# Mutational analysis of a minibinder against a SpoIIAA-like protein

The target was the SpoIIAA-like protein of Methylomagnum ishizawai.

Target sequence: MWRVTYHSDNGVVEAVFGGELTPDELRTAVEATLEAARRHANFLVLADCLELRGGHSLFDLYALVDFLEASGIPPNFKEALLMPGAGREWFEGVEFWETACLNRGLAVRIFSDRAAALAWLLE

Starting binder sequence: MSKKEKKEKKEGKEKVKRYFKLIKMRIGYLKRNKDSITEEEREQAKEFILLQIKEAIKASDPDITEEEADKKAEGYRKEVEKVLDEIFNN

The two are predicted to dock like this:
Amino acid sequence: MWRVTYHSDNGVVEAVFGGELTPDELRTAVEATLEAARRHANFLVLADCLELRGGHSLFDLYALVDFLEASGIPPNFKEALLMPGAGREWFEGVEFWETACLNRGLAVRIFSDRAAALAWLLE
Amino acid sequence: MSKKEKKEKKEGKEKVKRYFKLIKMRIGYLKRNKDSITEEEREQAKEFILLQIKEAIKASDPDITEEEADKKAEGYRKEVEKVLDEIFNN
Repeated sequence: MWRVTYHSDNGVVEAVFGGELTPDELRTAVEATLEAARRHANFLVLADCLELRGGHSLFDLYALVDFLEASGIPPNFKEALLMPGAGREWFEGVEFWETACLNRGLAVRIFSDRAAALAWLLE
Repeated sequence: MSKKEKKEKKEGKEKVKRYFKLIKMRIGYLKRNKDSITEEEREQAKEFILLQIKEAIKASDPDITEEEADKKAEGYRKEVEKVLDEIFNN
């Protein structure tokens, strides 16, 4: 499952991912996130991946990075990715996404602490 | 070398490291999932790895043409095939 919420109090678009998501579900979630960001003219994204388990391949994720890059992302775009801390099971796709996005010049960064993620987004 | 050129060279080196990280992550994924990887996915992995090599070449040599980078990356095809053969035959 996925859900996108705009938080008007701090201007952050929050995307929550849980369980297994197909490539089509991921693309739809990214599209909804970008639509919310454009609608509210704010490209600060918190991607909550704490319960994300998979359902797609690293092949699918790389294609999705291409899609994101082609979507006309503004230079002030920032995405904080929430993933479990040490000693907890995590999905490797989050680290892959961060690495691939950084190579495209996108400001993407992993956190295990929500408050730290929000602080970085709002700098 | 200008200040701008030095910054671009440092950024190129960081990009190269990340392209090789993507290759390493793909290889690890293949090893962990080899019993479920289709022939089509294996072929896609080969082309993915060659693409990252090409992008790493371009990141390390900003003056290289797309055609020249493509030719250089293509020179790695046999080595990439050997790595994949080792994964799926072990």

All structures and binding outcomes were computational predictions, and none was measured.

## K21N and L22I

Following K21N and L22I, the predicted complex was far less stable than the starting one. In the binder's first helix, Lys21 had formed a salt bridge with target Glu95, and Leu22 had rested against target Phe96, Thr99 and Ala100. The mutant could not be placed reliably. Asparagine lacks the charge and isoleucine branches nearer the backbone, but their effects were not separable.

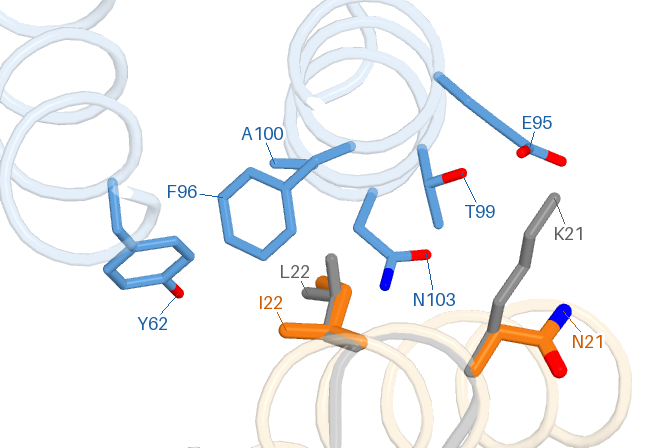
L22I and K21N overlaid on the starting pose (old side chains gray, new orange), with target residues including Glu95, Phe96 and Thr99 in blue. The close-ups each come from a single predicted structure, whose polar contacts are dashed; a bond that most other predictions lack is treated as absent in the text.

## Y29W, Q44E and L51Y

With Y29W, Q44E and L51Y, predicted affinity held about steady, and the starting design remained the current lead. Binder Trp29 kept the tyrosine's contacts with target Ser57 and Leu58, but positions 29, 41 and 44 lost target Phe59. Tyr51, like the leucine, only grazed target Tyr62. Binder Arg26 also lost its hydrogen bond to the target Leu58 backbone, and Phe48 its contact with target Phe96.

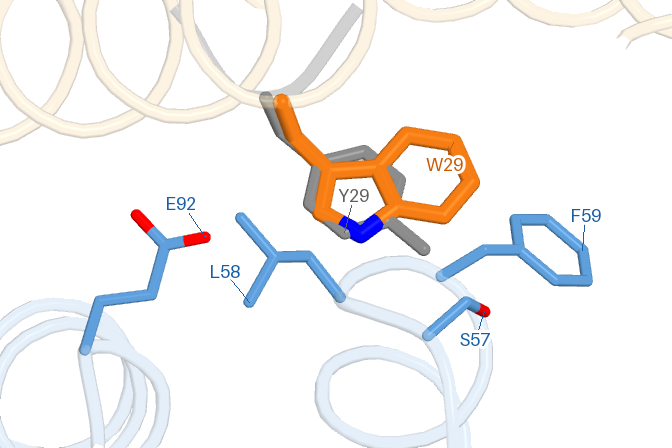
Y29W with target Ser57, Leu58 and Phe59.

## E14S and Y19R

Given E14S and Y19R, the mutant was expected to fall far short of the current lead in binding. In the first helix, Glu14 had made no lasting contact, while Tyr19 had leaned on target Asn103. No dependable binding mode emerged, and the contacts did not explain so large a loss.

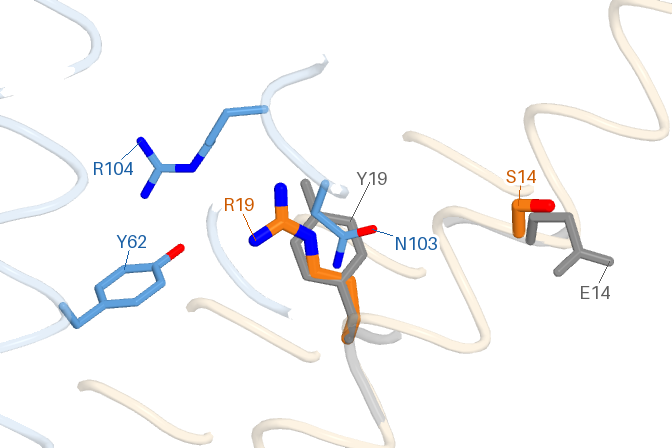
Y19R and E14S overlaid on the lead's pose, with target Tyr62, Asn103 and Arg104.

## K15E and M25R

The K15E/M25R mutant's computed affinity sank far below the current lead's. Binder Lys15 had only brushed target Asn103, whereas Met25 had lain against target Glu95 and Phe96. The new arrangement was uncertain. A charge beside the phenyl ring may have been costly, although K15E could also have contributed.

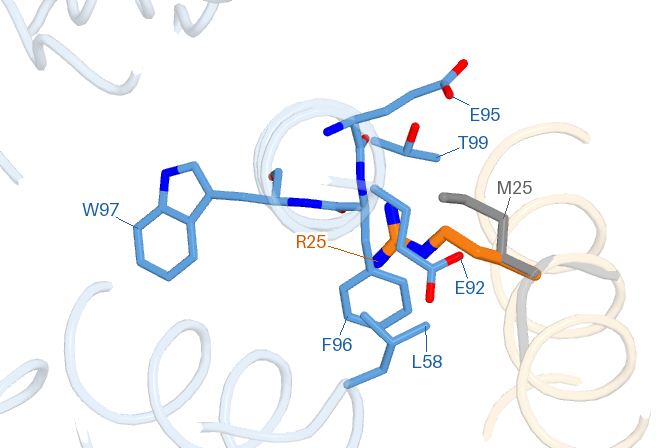
M25R overlaid on the lead's pose, with target Glu92, Glu95 and Phe96.

## K21Y and E41V

The binder was altered by K21Y and E41V, and its modelled grip loosened greatly, leaving no trustworthy pose. Tyrosine could not reproduce Lys21's salt bridge to target Glu95, and valine shortened a second-helix side chain that had reached target Phe59.

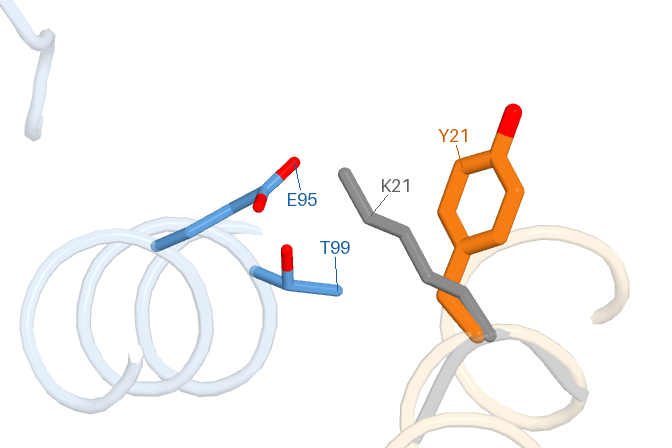
K21Y overlaid on the lead's pose, with target Glu95 and Thr99.

## R18Y and K21R

After R18Y and K21R, the modelled complex was much less stable and poorly defined. Arg18, in the first helix, had lain along target Thr99, Leu102 and Asn103, hydrogen-bonding to the last. A rigid ring may not have followed that path, but the charge-preserving K21R could not be excluded as a cause.

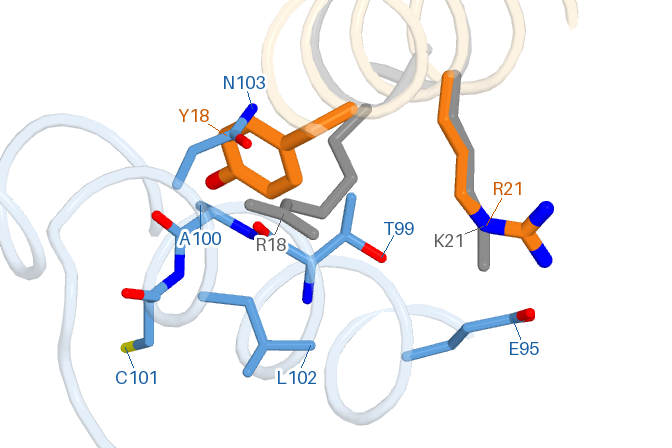
R18Y and K21R overlaid on the lead's pose, with target Glu95, Thr99, Leu102 and Asn103.

## R18V and L51W

When the binder carried R18V and L51W, its predicted affinity fell sharply, and its placement became unclear. Valine had neither Arg18's reach nor a side-chain donor for target Asn103. Tryptophan added bulk to the second helix near target Tyr62, which may also have mattered.

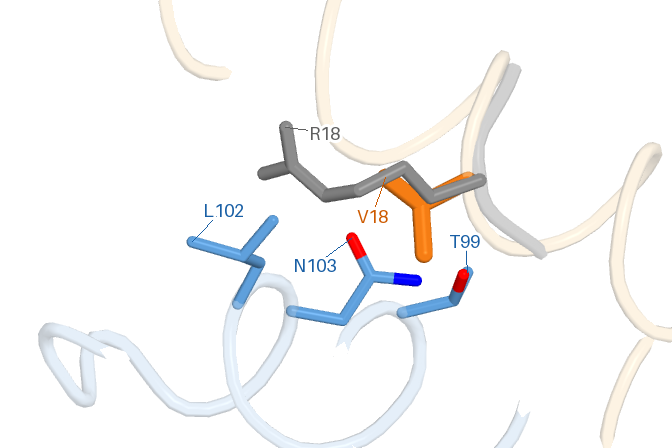
R18V overlaid on the lead's pose, with target Thr99, Leu102 and Asn103.

## K21Y and Y29R

With K21Y and Y29R, the mutant was expected to bind far more weakly than the current lead. It gave up both the charge paired with target Glu95 and the ring covering target Ser57, Leu58 and Phe59. No reliable structure showed which loss mattered more.

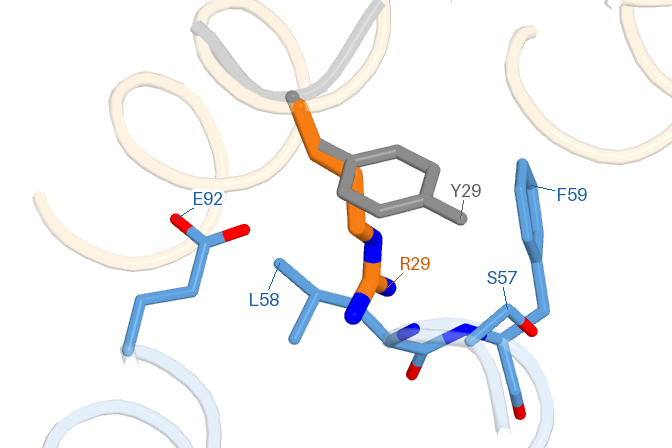
Y29R overlaid on the lead's pose, with target Ser57, Leu58 and Phe59.

## E14H, K21Y and R32I

The E14H/K21Y/R32I mutant's predicted affinity dropped far below the current lead's. Binder Glu14 had lacked a steady partner, but Lys21 and Arg32 had formed salt bridges with target Glu95 and Glu92, respectively. Removing both charges plausibly weakened attraction to this acidic patch, although the new contacts could not be established.

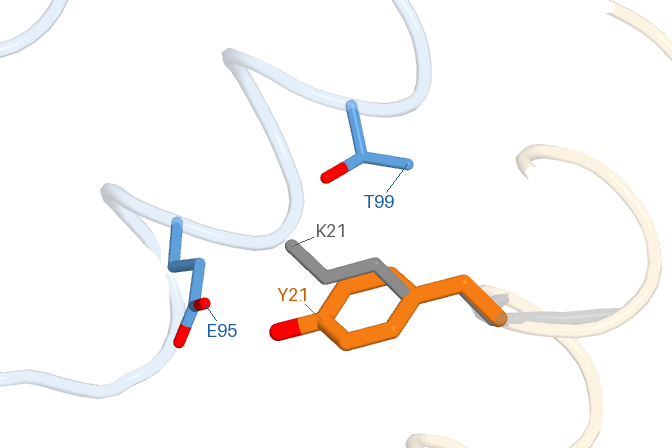
K21Y overlaid on the lead's pose, with target Glu95 and Thr99.

## E14Q and F48Y

The binder received E14Q and F48Y, and its computed hold weakened. Glu14 had made no persistent contact, while Phe48, in the second helix, had nestled against target Tyr62 and Phe96. An added hydroxyl may have suited this aromatic patch poorly, but the pose was uncertain and F48Y was not tested alone.

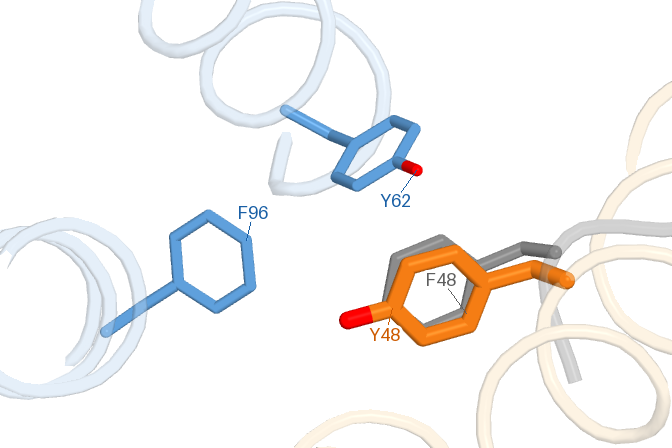
F48Y with target Tyr62 and Phe96.

## Y19N and Y29W

Following Y19N and Y29W, the predicted complex was more stable, and this mutant became the current lead. Binder Asn19 only skimmed target Asn103, where the tyrosine had packed. Trp29 lay on target Ser57 and Leu58 without the earlier Phe59 contact. Its broader ring may have covered them better, but Y29W had also appeared in a neutral mutant, and no new contact explained the gain.

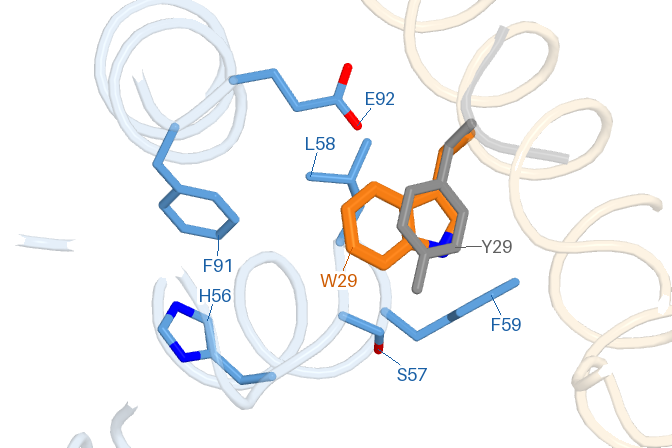
Y29W with target residues including Ser57, Leu58 and Phe59.

## M25D and R32Q

With M25D and R32Q, predicted affinity fell far below that of the new lead, and no clear pose remained. Aspartate put a negative charge where Met25 had met target Glu95 and Phe96, while glutamine removed the salt bridge to target Glu92. Together with M25R, this suggested that position 25 preferred a nonpolar side chain.

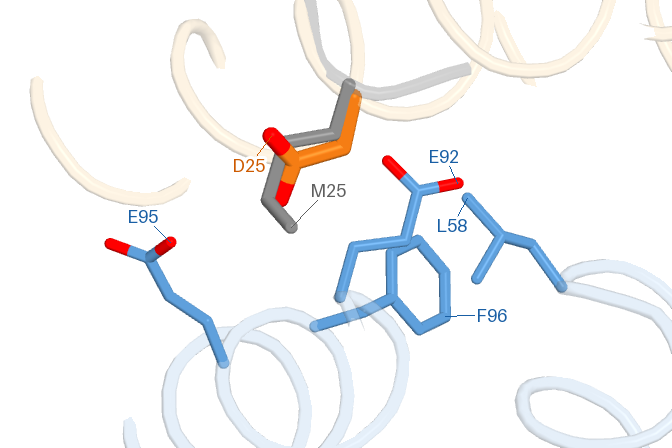
M25D overlaid on the lead's pose, with target Glu92, Glu95 and Phe96.

## R18L and E41K

Given R18L and E41K, the mutant was expected to trail the current lead in binding by a wide margin. Its geometry was unresolved. Leucine could not supply Arg18's hydrogen bond to target Asn103, and E41K reversed a charge near target Phe59. Replacing Arg18 again accompanied a large loss, though never in isolation.

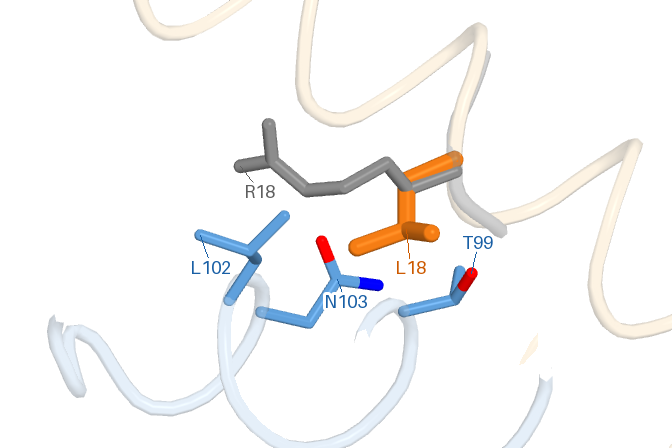
R18L overlaid on the lead's pose, with target Thr99, Leu102 and Asn103.

## N19D and L22E

The N19D/L22E mutant's modelled affinity sank far beneath the current lead's, with no credible pose. Binder Asn19 had scarcely reached target Asn103, whereas Leu22 had sat against target Phe96, Thr99 and Ala100. Placing a carboxylate on that largely nonpolar surface seemed the likelier cause.

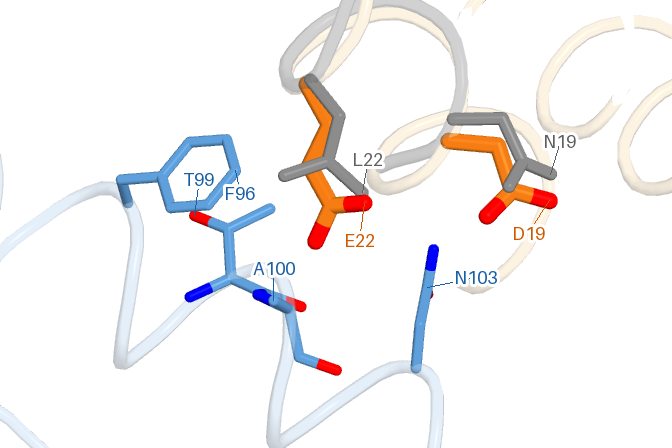
L22E and N19D overlaid on the lead's pose, with target Phe96, Thr99, Ala100 and Asn103.

## R26M and Q44E

The binder was altered by R26M and Q44E, and its predicted grip tightened greatly. Both mutations were carried forward. Position 26 in the first helix and position 44 in the second touched target Phe59 before and after. Flexible, uncharged methionine may have suited this hydrophobic patch better than arginine. Q44E had previously appeared in a neutral mutant, which pointed toward R26M without isolating it.

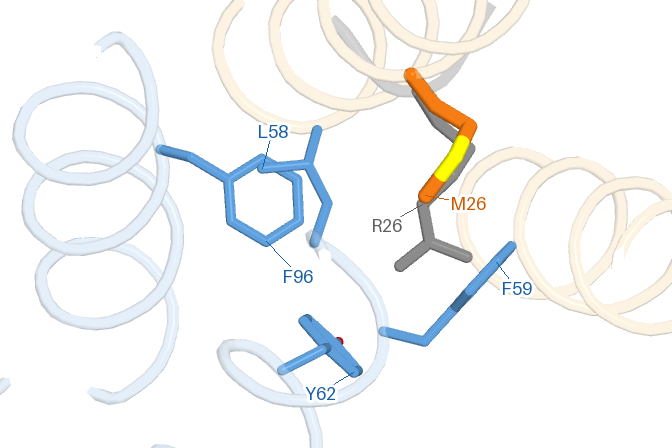
R26M with target Leu58, Phe59, Tyr62 and Phe96.

## S36K, D70E and V80A

After S36K, D70E and V80A, the computed complex was more stable, and all three entered the current lead. Neither position 36 in the binder's first helix nor positions 70 and 80 in its third made steady target contact, before or after. The contacts therefore did not explain the gain, although an effect on the binder's own fold was possible, since each new residue generally favors helices more than its predecessor.

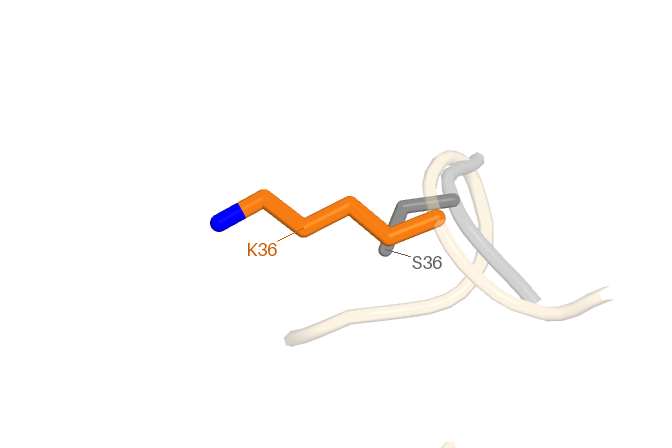
S36K, with no target residue near enough to be drawn.

## K21Y, L22F and W29A

When the binder carried K21Y, L22F and W29A, its predicted affinity fell steeply. The mutations removed the salt bridge to target Glu95, enlarged the side chain facing target Phe96 and Ala100, and deleted the ring that by now covered target Ser57, Leu58 and Phe59. The model was too uncertain to distinguish crowding from lost contact.

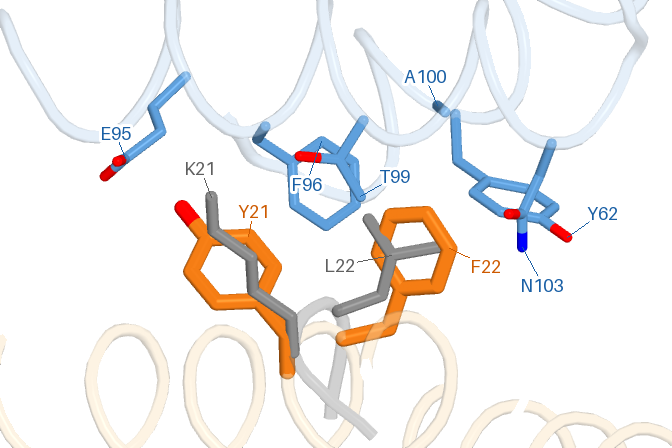
L22F and K21Y with target Glu95, Phe96, Thr99 and Ala100.

## R32K and E41M

Given R32K and E41M, the mutant was expected to bind about as well as the current lead, which was retained. Binder Lys32 preserved the salt bridge to target Glu92, suggesting that either positive side chain could serve. Met41 packed against target Phe59, which the glutamate had only grazed. Elsewhere, Met26 gained contact with target Phe96, while Trp29 lost target Phe59.

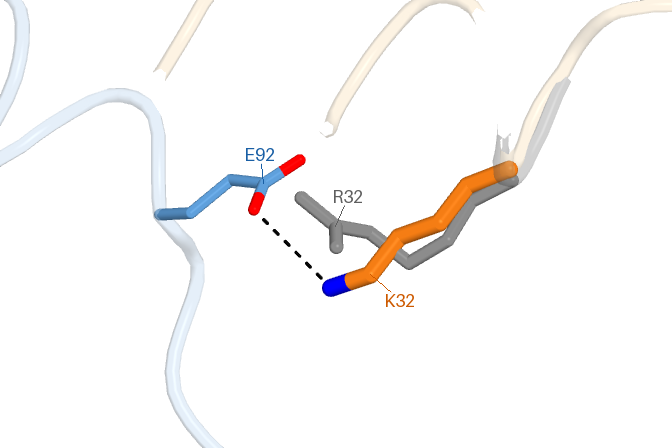
R32K with target Glu92.

## K15H, K21T and E44Y

The K15H/K21T/E44Y mutant's predicted affinity stayed roughly level with the current lead's, and it was not adopted. Binder His15 kept the packing and backbone hydrogen bond that Lys15 now made with target Asn103, and added hydrogen bonding to that residue. Tyr44 still contacted target Phe59. Thr21 retained target Thr99 but lost Glu95, so that salt bridge appeared dispensable here, perhaps offset by the other mutations.

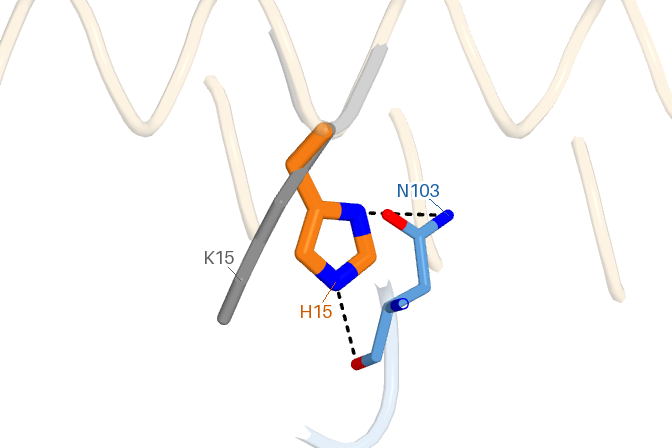
K15H with target Asn103.

## Final design and target preferences

The best design carried Y19N, R26M, Y29W, S36K, Q44E, D70E and V80A. It was predicted to bind far better than the starting binder, with a confidently modelled interface.

Final sequence: MSKKEKKEKKEGKEKVKRNFKLIKMMIGWLKRNKDKITEEEREEAKEFILLQIKEAIKASDPDITEEEAEKKAEGYRKEAEKVLDEIFNN

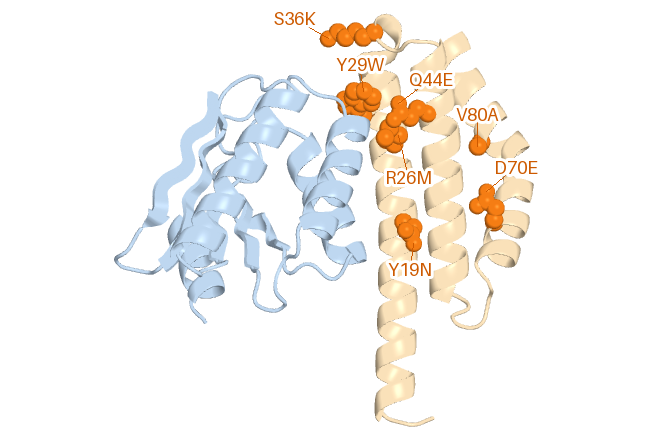
The final complex, with the target pale blue, the binder pale orange and side chains differing from the start as orange spheres.

The predictions favored a nonpolar core on the binder's first helix: Leu22 and Met25 against target Phe96, and Met26 and an aromatic residue at 29 against target Leu58 and Phe59. Polar contacts flanked it, with Lys15 and Arg18 engaging target Asn103, a positive residue at 32 pairing with target Glu92, and Lys21, apparently replaceable in one setting, pairing with target Glu95. On the second helix, the more permissive position 44 joined Ala45 against target Phe59, while Phe48 and Leu51 packed against target Tyr62 and Gln52 hydrogen-bonded to it.

The predictions disfavored mutants that charged position 22 or 25, reshaped Leu22, replaced Arg18, removed the ring at 29, or put tyrosine at 21 or 48. Because mutations always came in combination, each preference remained an inference.